# Substitutions in a nanobody against holo-[acyl-carrier-protein] synthase

The target is holo-[acyl-carrier-protein] synthase from unclassified Gemmatimonadota, possibly a single domain of it: MGTIGVGIDVVPVERVQEMLDRHGDRVLKRLFTPGELARATDLAHQALHLAGRLAAKEAAYKALSADGADLGIGWQSIEVERLADGRPQLVLHGPALARFRALGASRCHVSLSHDGGVAAAIVLIE

The starting nanobody, numbered sequentially along its chain: QVQLVESGGGSAQPGGSLRLSCAVSGSTSDIDSIGWFRQAPGKQRELVARIRSFIGRINYADSVKGRFTISRDNGWNTVYLQSNSLKPEDSAVYYCNVAILSPSGPGLYNYWGQGTQVTVSS

Predicted structure:
Amino acid sequence: MGTIGVGIDVVPVERVQEMLDRHGDRVLKRLFTPGELARATDLAHQALHLAGRLAAKEAAYKALSADGADLGIGWQSIEVERLADGRPQLVLHGPALARFRALGASRCHVSLSHDGGVAAAIVLIE
Amino acid sequence: QVQLVESGGGSAQPGGSLRLSCAVSGSTSDIDSIGWFRQAPGKQRELVARIRSFIGRINYADSVKGRFTISRDNGWNTVYLQSNSLKPEDSAVYYCNVAILSPSGPGLYNYWGQGTQVTVSS
Repeated sequence: MGTIGVGIDVVPVERVQEMLDRHGDRVLKRLFTPGELARATDLAHQALHLAGRLAAKEAAYKALSADGADLGIGWQSIEVERLADGRPQLVLHGPALARFRALGASRCHVSLSHDGGVAAAIVLIE
Repeated sequence: QVQLVESGGGSAQPGGSLRLSCAVSGSTSDIDSIGWFRQAPGKQRELVARIRSFIGRINYADSVKGRFTISRDNGWNTVYLQSNSLKPEDSAVYYCNVAILSPSGPGLYNYWGQGTQVTVSS
């Protein structure tokens, strides 16, 4: 029972807010899956929720690609869902799923937190 | 379609510098990342430096941190790799890479230049 990969990332909420202000819906469609966008209903805290998802996506990428060389895994290959109890869960698609399987992994864990204007995520792959 | 043309390769002495350039043309509106990879004879292609779009994250291979700097122009038309303190182990063909969103799925299309040779004397 061993850890195959670990990734961590932090995303400033203010940076996400600036990105939304400058680019609008175009940036959302590039970074998030249609499913993620369809489920995003809390506009009052939109930048916070998106910062958490971006941190999770980047943490997952780092956990899957220890050498940073995987060129197929983009932002939409890693989807963040919320379970009924509010806990985050990752859904891997396409190249991210392929890499997960190639590593011989069987489980993917994610935890998110935020404080002080920063969203953080950690991903463990085993 | 995206087209990539590298330039600036050549020979250097240990400790020397080279500045690589990559001209990017074609449909660039959906760029996810742009960067430099290298491949030495008998080895696999490895990441050197990469800029991921929107958030501006820059990743460097550990072997080049502090020595190489990636940068780009405002329009993503040119990407540069300033390669300082060159070592013989930096000798390789350097490739420019652009990854863009696939219109048909969650994956990325990767475009590669033809490469430019960097040779550092031993």

All structures and effects here are computed, not measured, and come from comparing predicted interfaces.

1. What do P106V and L108K do together in CDR3? In the starting design, our first parent, P106 rests against target Q76 and H93 and makes a backbone hydrogen bond to S77. L108 lies along the target's G72–G74 loop. Result: predicted affinity rises, and this design becomes the parent. New backbone-to-backbone hydrogen bonds join binder V106 to target G74, K108 to G72, and G105 to W75 and Q76, while a few contacts elsewhere are lost. Proline has no amide hydrogen to donate, so removing it may help the two backbones pair, though neither substitution can be credited alone.

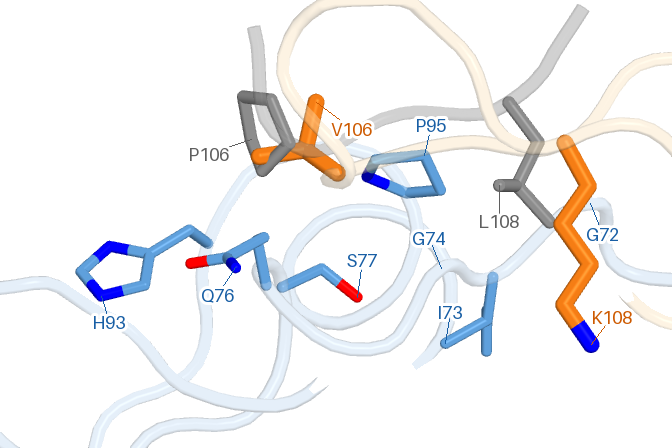
P106V and L108K beside target G72–G74, Q76, S77, H93 and P95, with old side chains gray, new ones orange and target residues blue. Only one of the repeated predictions is pictured each time, with dashes for its possible hydrogen bonds; only those that persist from model to model count as bonds in the text.

2. Does S104T make a difference? This CDR3 serine only grazes target Q76. Result: predicted affinity is essentially unchanged, and the parent stays. Threonine makes the same glancing contact, so its extra methyl group probably has little to press against.

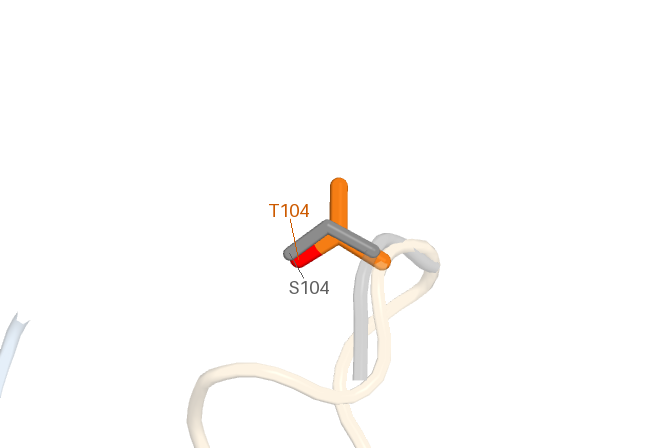
S104T, with no target residue near enough to be drawn.

3. How does L101R fare? In the parent, this CDR3 leucine sits against target R30 and W75. Result: predicted affinity falls sharply, and the substitution is dropped. The variant has no reliably modelled binding position, so its contacts cannot be read. Plausibly, arginine sacrifices a hydrophobic contact with the tryptophan while bringing a positive charge close to target R30.

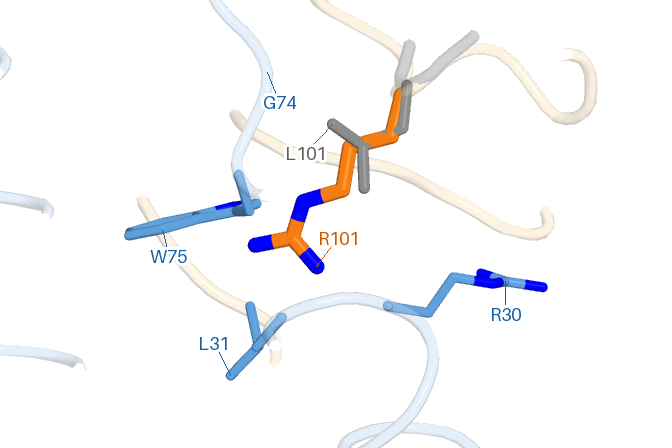
L101R overlaid on the parent's pose, with target R30, L31, G74 and W75.

4. What about S104E with N110Y? Both are in CDR3, where S104 skims target Q76 and N110 hydrogen-bonds to target D70. Result: the predicted effect is neutral, and neither is kept. Glutamate remains at the fringe, while tyrosine leans on target D70 and G72 in place of the hydrogen bond. Binder I55 and V106 lose some packing, so gains and losses may cancel.

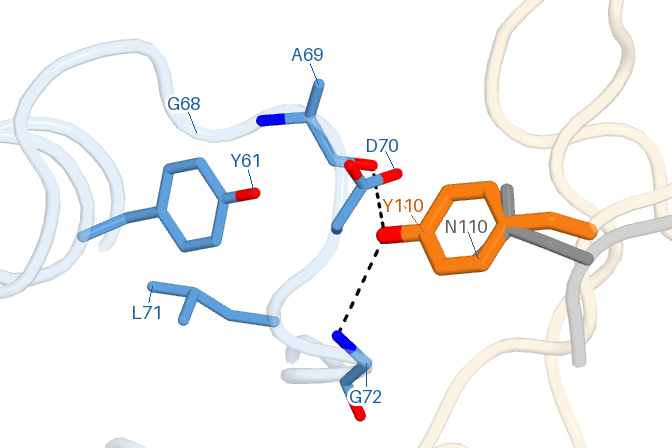
N110Y with target Y61 and G68–G72.

5. What happens when L101G is combined with S104I? Binder L101 contacts target R30 and W75, and S104 is marginally in touch with Q76. Result: the design underperforms badly in silico and is set aside. The prediction cannot place it on the target with confidence. Position 104 has tolerated other residues, so suspicion falls on glycine, which removes the leucine side chain and loosens the loop, but the pair does not isolate it.

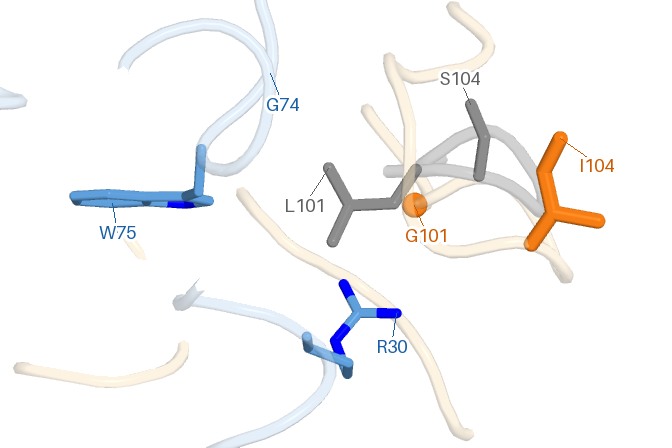
L101G and S104I with target R30, G74 and W75.

6. What is the effect of G107P? This CDR3 glycine lies between binder V106 and K108 and only brushes target G72, G74 and P95. Result: the modelled interface deteriorates severely, so glycine stays. No dependable bound arrangement emerges. Proline restricts backbone angles and may prevent the shape that lets its neighbours hydrogen-bond to the target. A residue can matter while hardly touching the other protein.

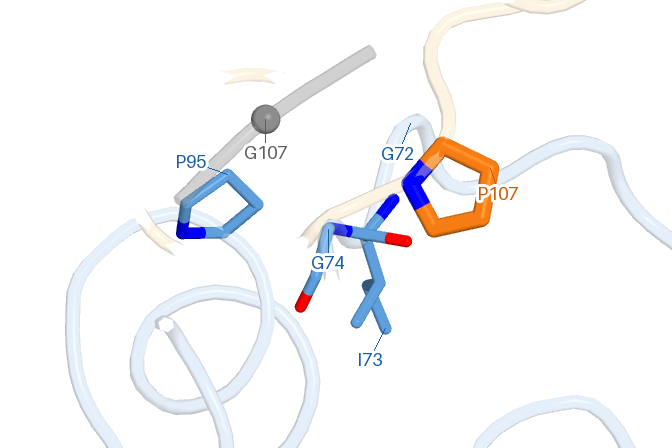
G107P overlaid on the parent's pose, with target G72–G74 and P95.

7. How does CDR1 respond to S29Y? In the parent, S29 has a backbone hydrogen bond with target R26. Result: predicted affinity holds about level, and the parent is retained. Tyrosine finds no consistent partner on the target, which suggests that the original bond contributes little.

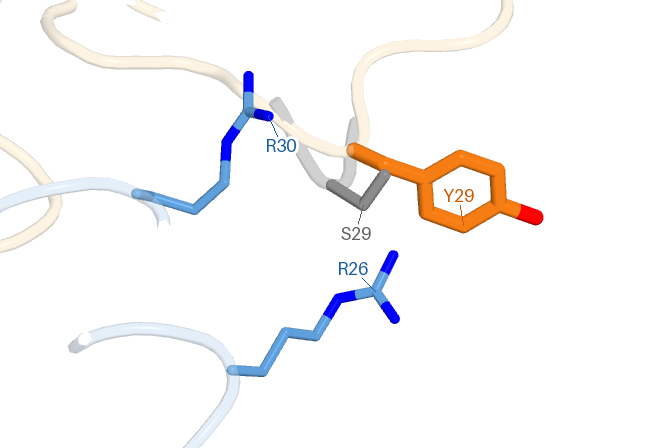
S29Y with target R26 and R30.

8. What comes of pairing R52G with V106W? R52, in CDR2, forms a salt bridge with target E58. V106, in CDR3, touches target Q76, S77 and P95, with backbone bonds to G74 and S77. Result: the design performs much like the parent in silico and is not adopted. Glycine makes no lasting contact, while tryptophan spreads onto target H93 and G94, keeping the G74 bond but not the one to S77. The broader packing may offset the lost salt bridge, or both changes may matter little.

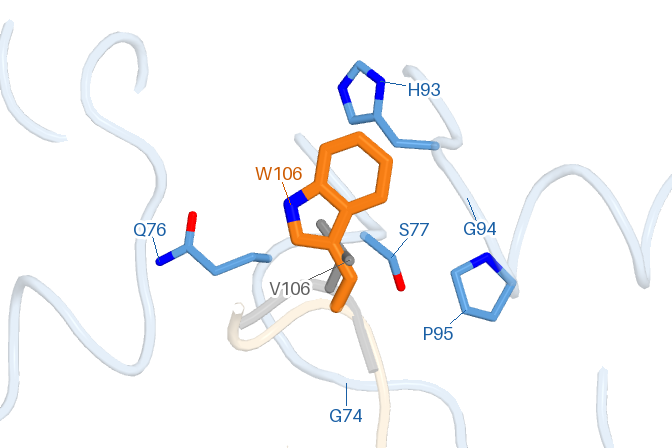
V106W with target G74, Q76, S77 and H93–P95.

9. Does R57W change the picture? This CDR2 arginine forms a salt bridge with target D9 but also sits near the like charges of target R15 and K62. Result: there is no clear predicted effect, and arginine stays. Tryptophan lies against target V11 and R15, and the contacts of binder F54 and I55 shift. New packing and relief from repulsion may make up for the missing salt bridge.

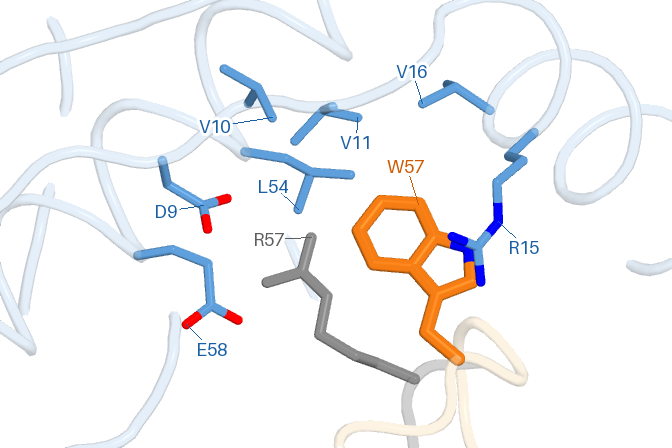
R57W with target D9–V11, R15, V16, L54 and E58.

10. What does F54L do? This CDR2 phenylalanine nestles against V27, R30 and L31 on the target's helical surface. Result: the design is predicted to bind more tightly and takes over as the parent. Leucine keeps R30 and L31 but gives up V27. Nearby, binder R57 gains a salt bridge with target E58 and is no longer close to K62. The smaller hydrophobic side chain may let CDR2 settle into a better position.

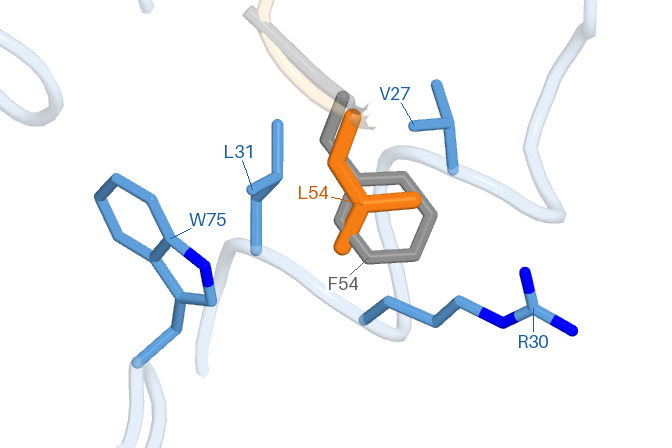
F54L with target V27, R30, L31 and W75.

11. How does R57Q compare? Binder R57 now forms salt bridges with target D9 and E58 and hydrogen-bonds to the V10 backbone, with R15 still close by. Result: the predicted effect is negative, and the parent stands. Glutamine hydrogen-bonds to D9 and V10 but carries no charge, and binder L54 and I55 lose some packing. Binder R50 picks up a salt bridge to E58, apparently without making up the difference.

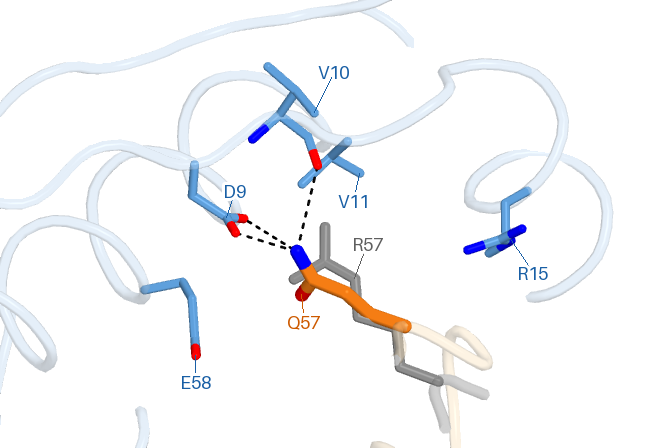
R57Q with target D9–V11, R15 and E58.

12. What follows from L54V? The binder's L54 rests on target R30 and L31. Result: predicted affinity falls, so leucine is kept. Valine touches target L31 and W75 but not R30, and neighbouring binder I55 loses its contact with L31. Since leucine also outperforms phenylalanine in silico, the site seems to suit an intermediate size, with valine perhaps too short.

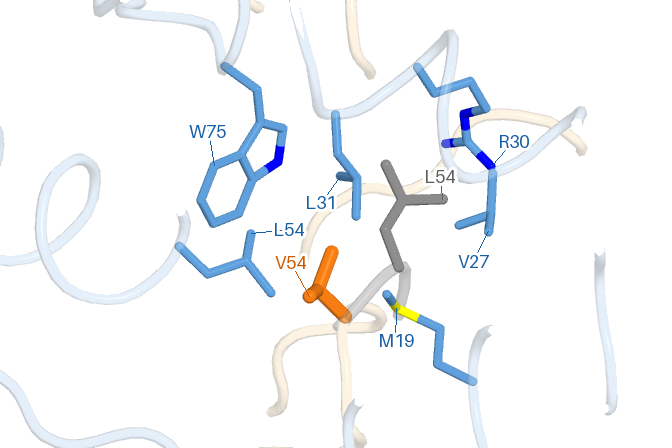
L54V with target M19, V27, R30, L31, L54 and W75.

13. What does G105F bring to CDR3? The glycine pairs its backbone with those of target W75 and Q76. Result: the modelled interface is about as good as before, and the substitution is not carried forward. Phenylalanine preserves those bonds and adds contacts with target K29, R30 and Q76, while binder V106 loses P95. The backbone seems to do the work here, with a ring against polar residues adding little.

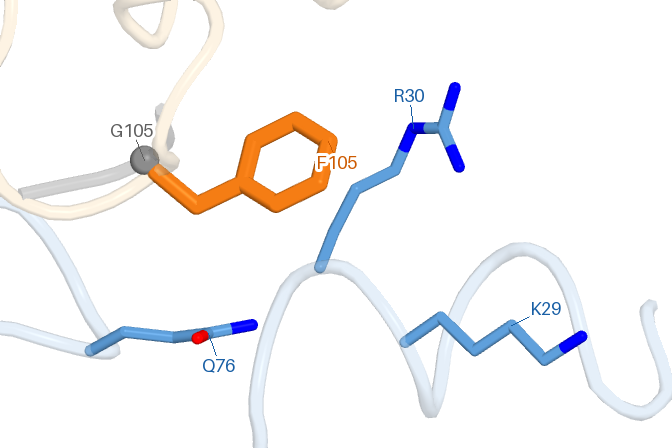
G105F with target K29, R30 and Q76.

14. And V106L? In the current parent, this CDR3 valine contacts target Q76 and P95, with backbone bonds to G74 and S77. Result: the modelled interface improves, making this design the parent. Leucine retains both bonds and lies against Q76 and S77, away from P95. Its longer side chain may fit the surface better, but such similar contacts do not fully explain the gain.

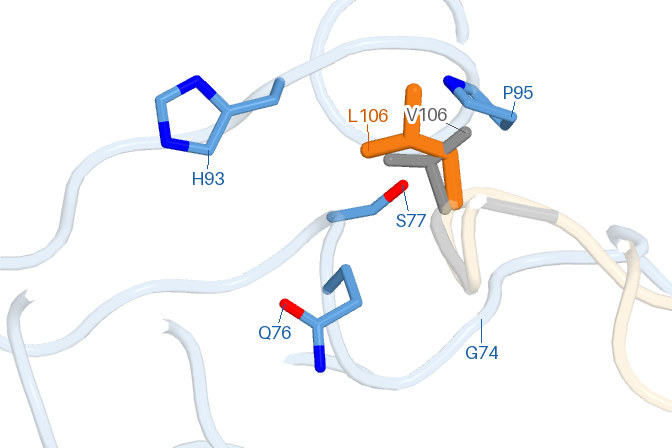
V106L with target G74, Q76, S77, H93 and P95.

15. What does R57H do in CDR2? The arginine bridges to target D9 and E58, bonds to the V10 backbone and lies near R15. Result: the design is predicted to bind more weakly and is not kept. Histidine hydrogen-bonds to target D9, R15 and V10 and touches V11, but the salt bridges disappear and binder I55 loses target L31 and L54. As with glutamine, a shorter and largely uncharged residue seems a poor replacement once arginine reaches both acids.

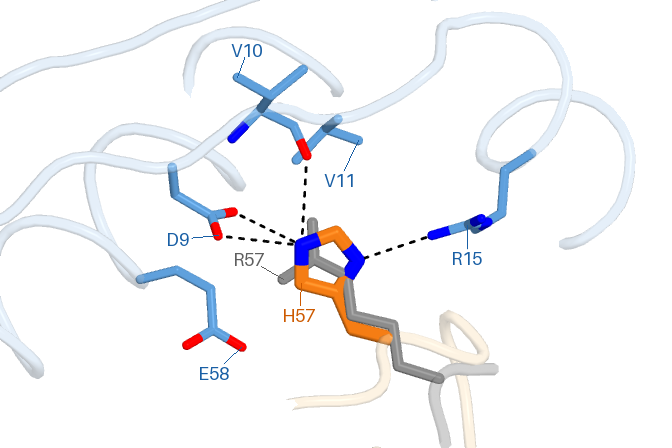
R57H with target D9–V11, R15 and E58.

Design 14 is the best overall, carrying F54L, P106L and L108K. Its predicted affinity is far higher than that of the start, with moderate confidence in the modelled interface.

Its sequence is: QVQLVESGGGSAQPGGSLRLSCAVSGSTSDIDSIGWFRQAPGKQRELVARIRSLIGRINYADSVKGRFTISRDNGWNTVYLQSNSLKPEDSAVYYCNVAILSPSGLGKYNYWGQGTQVTVSS

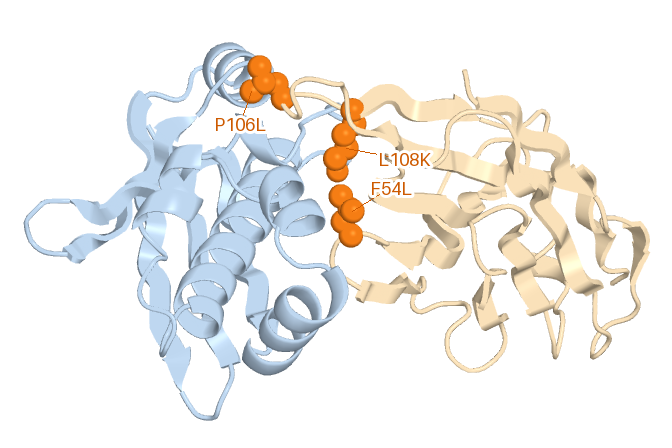
The final complex, with the target pale blue, the binder pale orange and side chains that differ from the start as orange spheres.

What does this target want from a binder? The predictions favor a CDR3 that pairs backbone to backbone with target G72–S77, through binder G105, L106 and K108. Leucine does best of the residues tried at 106, while lysine at 108 is never tested alone. They also favor keeping L101 against target W75 and glycine at 107.

In CDR2, the models prefer a medium-sized hydrophobic residue at 54, against target R30 and L31, beside binder I55, which contacts target L31, L54 and W75. Arginine at 57 suits the acidic D9 and E58, although tryptophan does about as well in an earlier parent. Binder R52 also pairs with target E58, and binder D30, D32 and N110 add polar contacts with target R30, W75 and D70 respectively.

Binder positions 29, 104 and 105 appear tolerant but offer no predicted gain. The predictions argue against proline at 107, arginine and probably glycine at 101, valine at 54, and glutamine or histidine at 57.